# Side-chain replacements in a minibinder against an AP2/ERF domain-containing protein

A phenylalanine on a loop marks the binding site of the target, an AP2/ERF domain-containing protein from unclassified Candidatus Rokubacteria. The surrounding strands and loops mix hydrophobic side chains with several arginines.

Target sequence, possibly a single domain of the protein: MQGIPYKGYLIRPDSQSLRSGGWMPRAWVVSHGKSRGARQAIFPRTETRPTLEQANQYAIELAKKWIDEQG

Starting minibinder, 83 residues: SLVRVLVWLLADPVVNVILQRGKRIVVLNVTVDPDGSLRVRRRKPDGSETPATISPAIERAVKRAWREALAKNLDAVEFVVRQ

Predicted starting complex, target first:
Amino acid sequence: MQGIPYKGYLIRPDSQSLRSGGWMPRAWVVSHGKSRGARQAIFPRTETRPTLEQANQYAIELAKKWIDEQG
Amino acid sequence: SLVRVLVWLLADPVVNVILQRGKRIVVLNVTVDPDGSLRVRRRKPDGSETPATISPAIERAVKRAWREALAKNLDAVEFVVRQ
């Protein structure tokens, strides 16, 4: 799975299927230059989405927000 | 100190336990064995997974959260555990 470059980071969406049939939004963020093994999980506390595409898109938005807050 | 435990009920009988202490987040994969015990794995920064253990207090919180989520048909349950 390839990542989405954003402000020196790589965002890899990795949403997870729920028992209920919906999706847990989740992405991994790796800073450029901190290669293998260094990454941060980004996900909401309880929000879900009904499809994988919607969950991935939301996870990417959350990751971009987190990256922006890193300054 | 307080640990925020967040349990998500995934499609397989795997429970994601997320432990947050301050800004640090640890993601654990938890499977319920046939004897009722929990098998805990930690995803390392290099992407590999290794067996792991959790404290009895965290284990009780995970089991409680899992039972609550099933009983109330919830996708996720959050607990705060004092450590």

That phenylalanine, target F43, initially meets binder L6, I18 and I25. On the binder's first strand, W8 rests against target L18, M24, T46 and T48, while L9 and A11 form backbone hydrogen bonds with target R19 and S17, respectively.

All structures and all effects on binding are computed, not measured. Each mutant is made from and compared with the parent, meaning the best design so far, and every replacement is in the binder.

(1) R4→V replaces a first-strand arginine that lies near the like charge of target R45. The mutant ranks far worse, and no reliable binding arrangement emerges. Removing an apparent repulsion might be expected to help, so the contacts do not explain the loss. R4 stays.

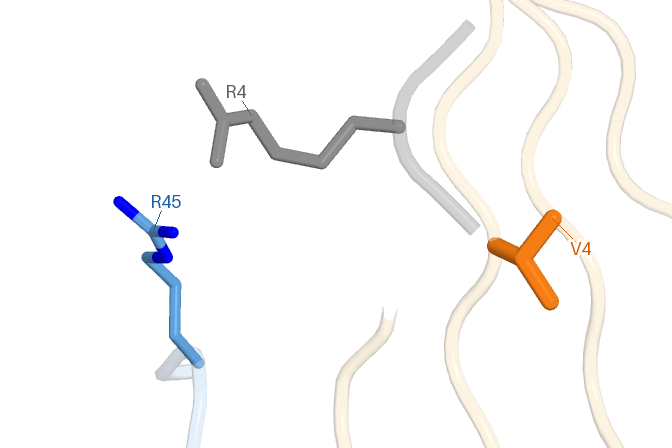
R4→V overlaid on the parent's pose near target R45, with the old side chain gray, the new one orange and the target residue blue. Here and below, any dashes link polar atoms that lie close in one sampled model; the description keeps to bonds found in a majority of the models.

(2) N16→D puts a negative charge on the second strand, where the asparagine only grazes target R26. Predicted binding is improved, and the mutant becomes the parent. Binder D16 forms a salt bridge with that arginine. Because aspartate is nearly the same shape as asparagine, the gain probably comes from the complementary charge.

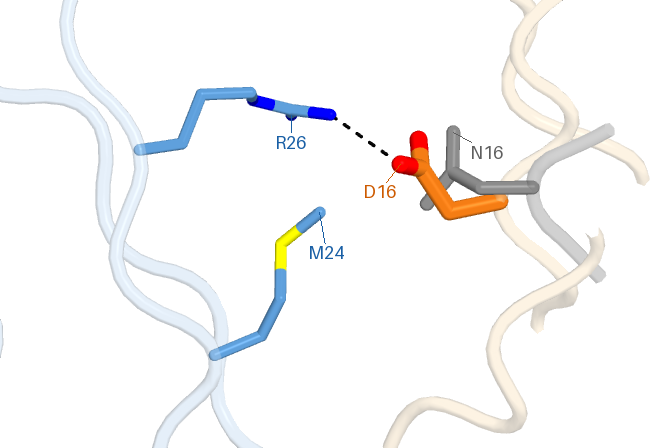
N16→D with target M24 and R26.

(3) L10→D introduces an acid on the first strand, in place of a leucine that leans on target Q16. Predicted binding is sharply reduced, and L10 is retained. The mutant cannot be placed on the target with confidence. Aspartate offers little nonpolar surface and is a poor strand former, either of which may unsettle the neighboring backbone pairing.

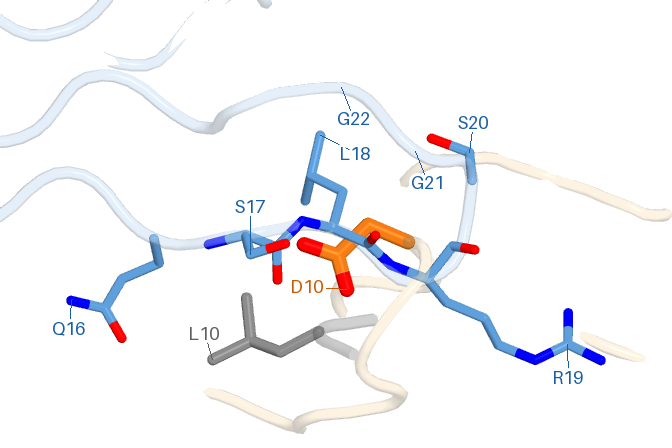
L10→D overlaid on the parent's pose, beside target Q16 through G22.

(4) L6→S shortens a first-strand residue in contact with target F43, and E68→D shortens a helix residue with no persistent target contact. This mutant ranks better, so both replacements are carried forward. Binder S6 only brushes target F43, binder W8 loses target L18 and T48, and binder A11 loses its backbone bond to target S17. These losses do not account for the gain, and neither replacement can be credited alone.

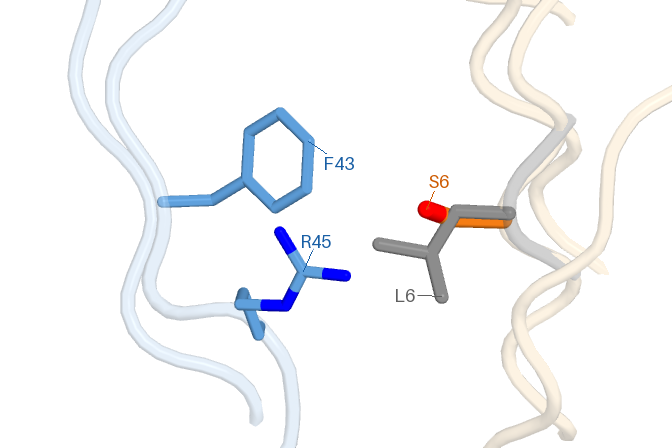
L6→S with target F43 and R45.

(5) R43→F and D75→F exchange charged residues for aromatic ones. Binder R43, on the fourth strand, forms a salt bridge with target D14 despite lying near target R26. Binder D75, in a loop, touches target L18 and T48 and hydrogen-bonds to target S20. The pair ranks far worse and is dropped. The new ring at position 43 finds no stable partner, while that at 75 lies against target L18, T46 and T48. The lost polar bonds are a likely cause, though their shares cannot be separated.

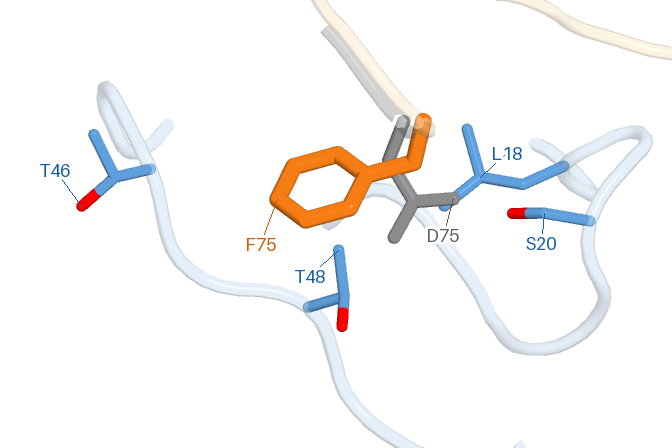
D75→F with target L18, S20, T46 and T48.

(6) L10→H alters the leucine that contacts target Q16 and, in this parent, pairs through its backbone with target R19. Predicted binding is reduced, and leucine stays. Histidine keeps the backbone pairing but trades target Q16 for contact and hydrogen bonds with target S17. Together with the aspartate result, this suggests that nonpolar packing is worth more here than added polar groups.

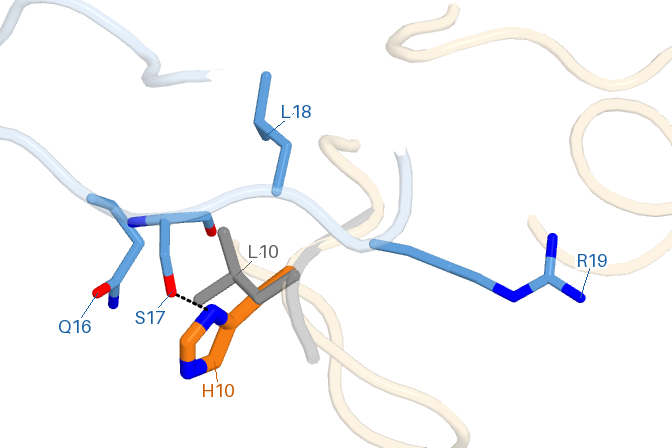
L10→H with target Q16, S17, L18 and R19.

(7) L9→I moves the branch point of a first-strand residue that lies against target R19 and bonds to its backbone. Predicted binding is essentially unchanged, and the parent is kept. Isoleucine preserves both interactions, as is reasonable for a similar side chain at a position that binds partly through its main chain.

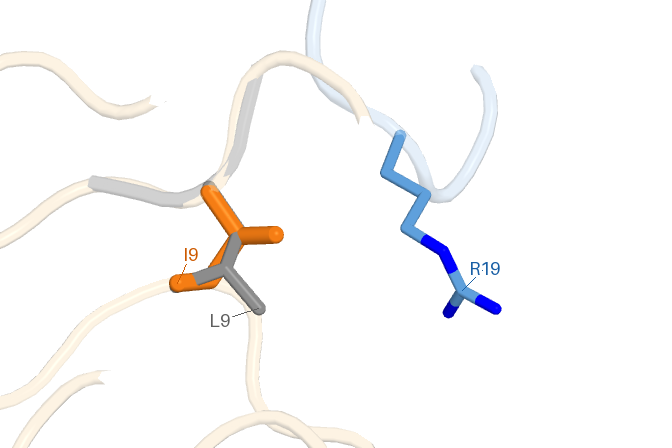
L9→I with target R19.

(8) I18→W enlarges a second-strand residue that sits against target F43. The mutant ranks worse and is set aside. Tryptophan contacts target M24 instead, and although binder A11 regains its bond to target S17, binder R43 loses its packing against target D14. The indole may be too bulky for the space beside the target's phenylalanine.

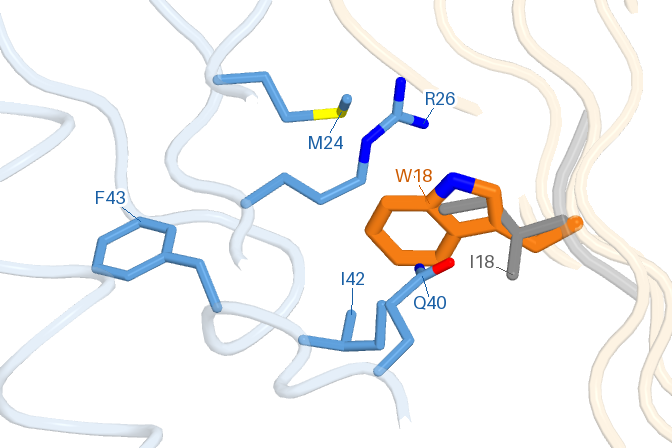
I18→W with target M24, R26, Q40, I42 and F43.

(9) D75→Y replaces the loop aspartate that bonds to target S20 and touches target L18 and T48. A large reduction in predicted binding follows, so D75 remains. Tyrosine adds contact with target T46 and a hydrogen bond to its backbone, but the bond to target S20 disappears and binder W8 loses target T46. Both aromatic replacements at this position give up the serine bond, which suggests that extra packing cannot make up for it.

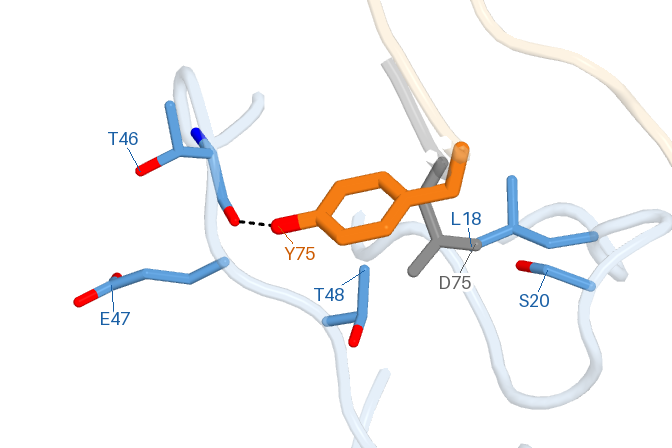
D75→Y with target L18, S20, T46, E47 and T48.

(10) I18→P places proline in the second strand, where isoleucine contacts target F43. It ranks far worse and is not kept. No dependable model of the complex results. Proline lacks an amide hydrogen and restricts the backbone, so it probably distorts the strand that faces the target.

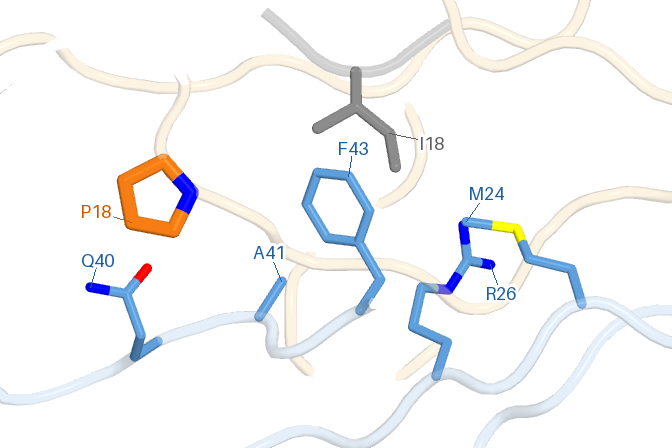
I18→P overlaid on the parent's pose, with target M24, R26, Q40, A41 and F43.

(11) D46→Q changes a loop residue in marginal contact with target M1 and R12, while E78→L changes a sixth-strand residue salt-bridged to target R45. The mutant ranks about level with the parent, which is retained. Binder Q46 rests on target M1, and binder L78 on target R45. Packing may substitute for the salt bridge, or the two replacements may offset each other.

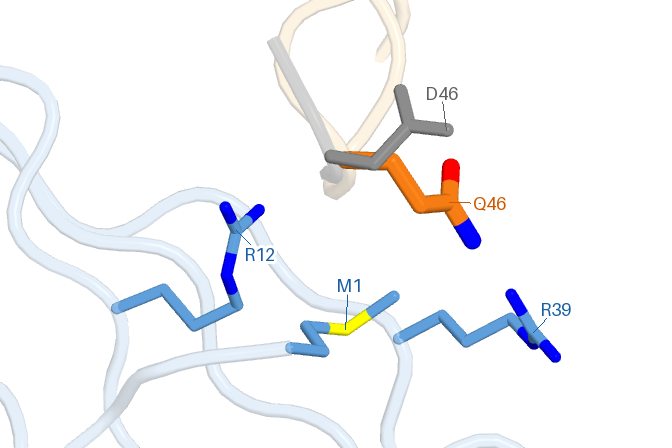
D46→Q with target M1, R12 and R39.

(12) D16→K reverses the charge of the residue paired with target R26, and N73→D acidifies a loop residue that skims target R19. Predicted binding is greatly reduced, and neither is adopted. Binder K16 now sets a positive charge beside target R26, whereas binder D73 still makes only a glancing contact. Repulsion in place of a salt bridge is the likelier cause, consistent with mutant 2, although the pair does not isolate it.

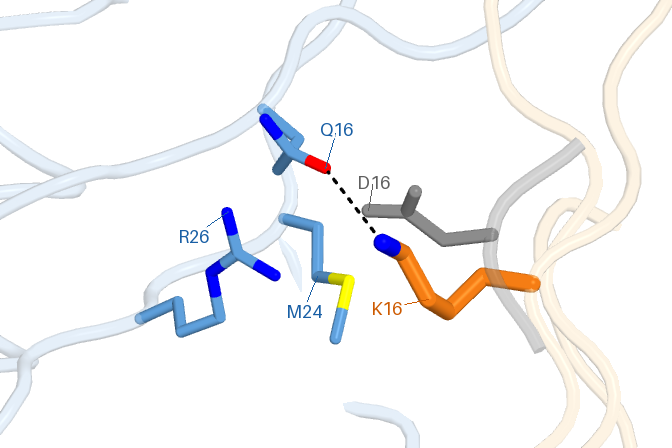
D16→K with target Q16, M24 and R26.

(13) K44→D reverses a charge on the fourth strand, where the lysine lightly touches target W28. The mutant ranks better and becomes the parent. Binder D44 forms a salt bridge with target R39. Elsewhere, binder S6 and W8 settle against target F43, and binder I25 against target A41. Matching another target arginine with an acid plausibly drives the gain.

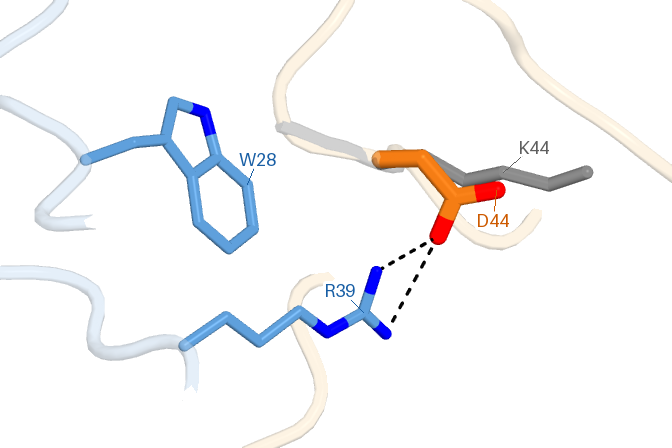
K44→D with target W28 and R39.

(14) I18→T and Q20→R both alter the second strand, where isoleucine contacts target F43 and glutamine has no lasting partner. Predicted binding is improved, and both pass into the parent. Threonine, β-branched like isoleucine, keeps the contact with target F43. Binder R20 hydrogen-bonds to target Q40 and the backbone of target A41. Arginine's longer reach may explain the gain, but neither replacement is tested alone.

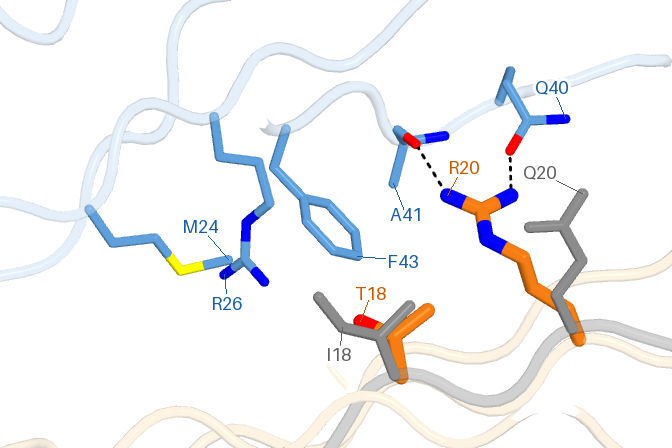
I18→T and Q20→R with target M24, R26, Q40, A41 and F43.

(15) T18→G removes a side chain that meets target F43. Alongside it, P45→V replaces a loop proline that nestles among target M1, W28, V30 and R39 and bonds through its backbone to target R12. The mutant ranks worse, leaving the parent in place. Glycine scarcely reaches target F43, valine gives up target M1 and V30, and binder R20 loses its hydrogen bonds to the target. Thinner packing at either site could be responsible.

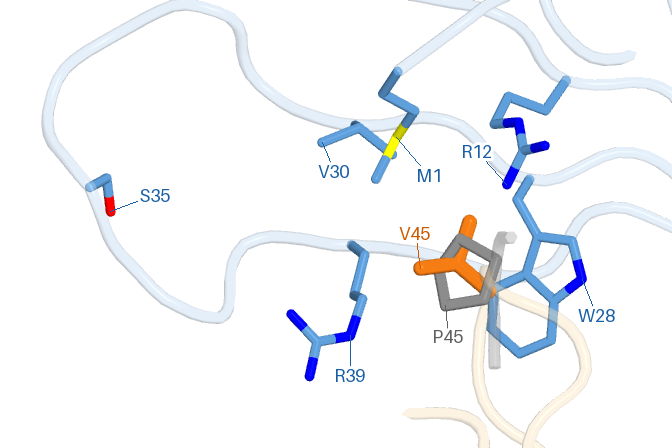
P45→V with target M1, R12, W28, V30, S35 and R39.

(16) R43→Y replaces the arginine bridged to target D14, and P45→Q replaces the proline held by target M1, R12, W28, V30 and R39. Predicted binding is much reduced, and both are discarded. Tyrosine lies against target W28, glutamine exchanges the proline's contacts for target A38, and binder R20 again loses its bonds. The result fits a role for both the salt bridge and the proline, without showing which matters more.

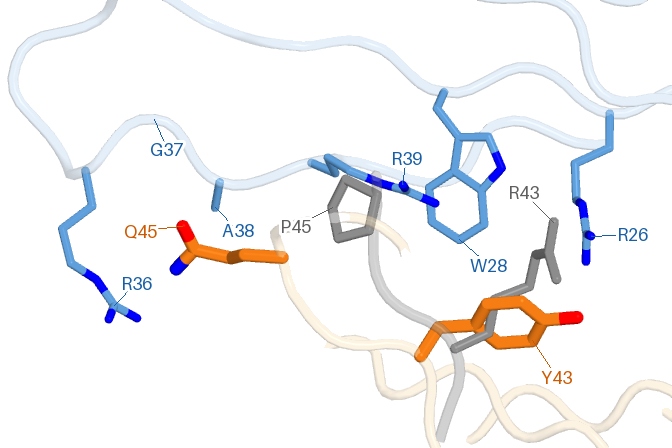
R43→Y and P45→Q, with the parent overlaid on the mutant's pose, near target R26, W28, A38 and R39.

The best design overall is mutant 14, which carries L6→S, N16→D, I18→T, Q20→R, K44→D and E68→D. It ranks far better than the starting design, and its interface is predicted with confidence.

Final sequence: SLVRVSVWLLADPVVDVTLRRGKRIVVLNVTVDPDGSLRVRRRDPDGSETPATISPAIERAVKRAWRDALAKNLDAVEFVVRQ

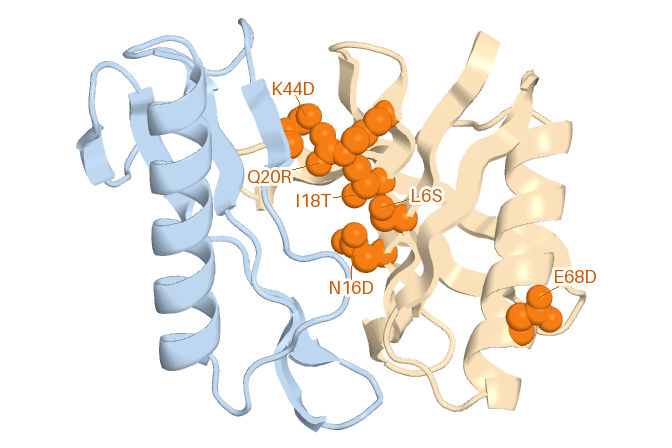
The final complex, with the target pale blue, the binder pale orange and side chains that differ from the start as orange spheres.

The predictions favor a binder that meets target R26 and R39 with acids at positions 16 and 44, the clearest individual gains. In the modelled interface, binder W8 spans target L18, M24 and F43 through T46, while binder S6 and T18 also contact target F43. Binder I25 and V27 cover target W28, and the first strand pairs with the backbone of target R19. Position 9 accepts leucine or isoleucine, position 10 prefers leucine to the polar residues tried, and position 18 suits a modest β-branched side chain. Position 75 favors aspartate, within reach of target S20. Evidence from paired replacements also supports arginines at binder positions 20 and 43 and proline at 45.

The predictions disfavor aromatic residues at position 75, tryptophan or proline at 18, valine in place of R4 and, less certainly, a positive charge at 16 or an aromatic ring at 43. New contacts alone are a poor guide, especially when they displace an existing hydrogen bond or a well-fitted nonpolar side chain.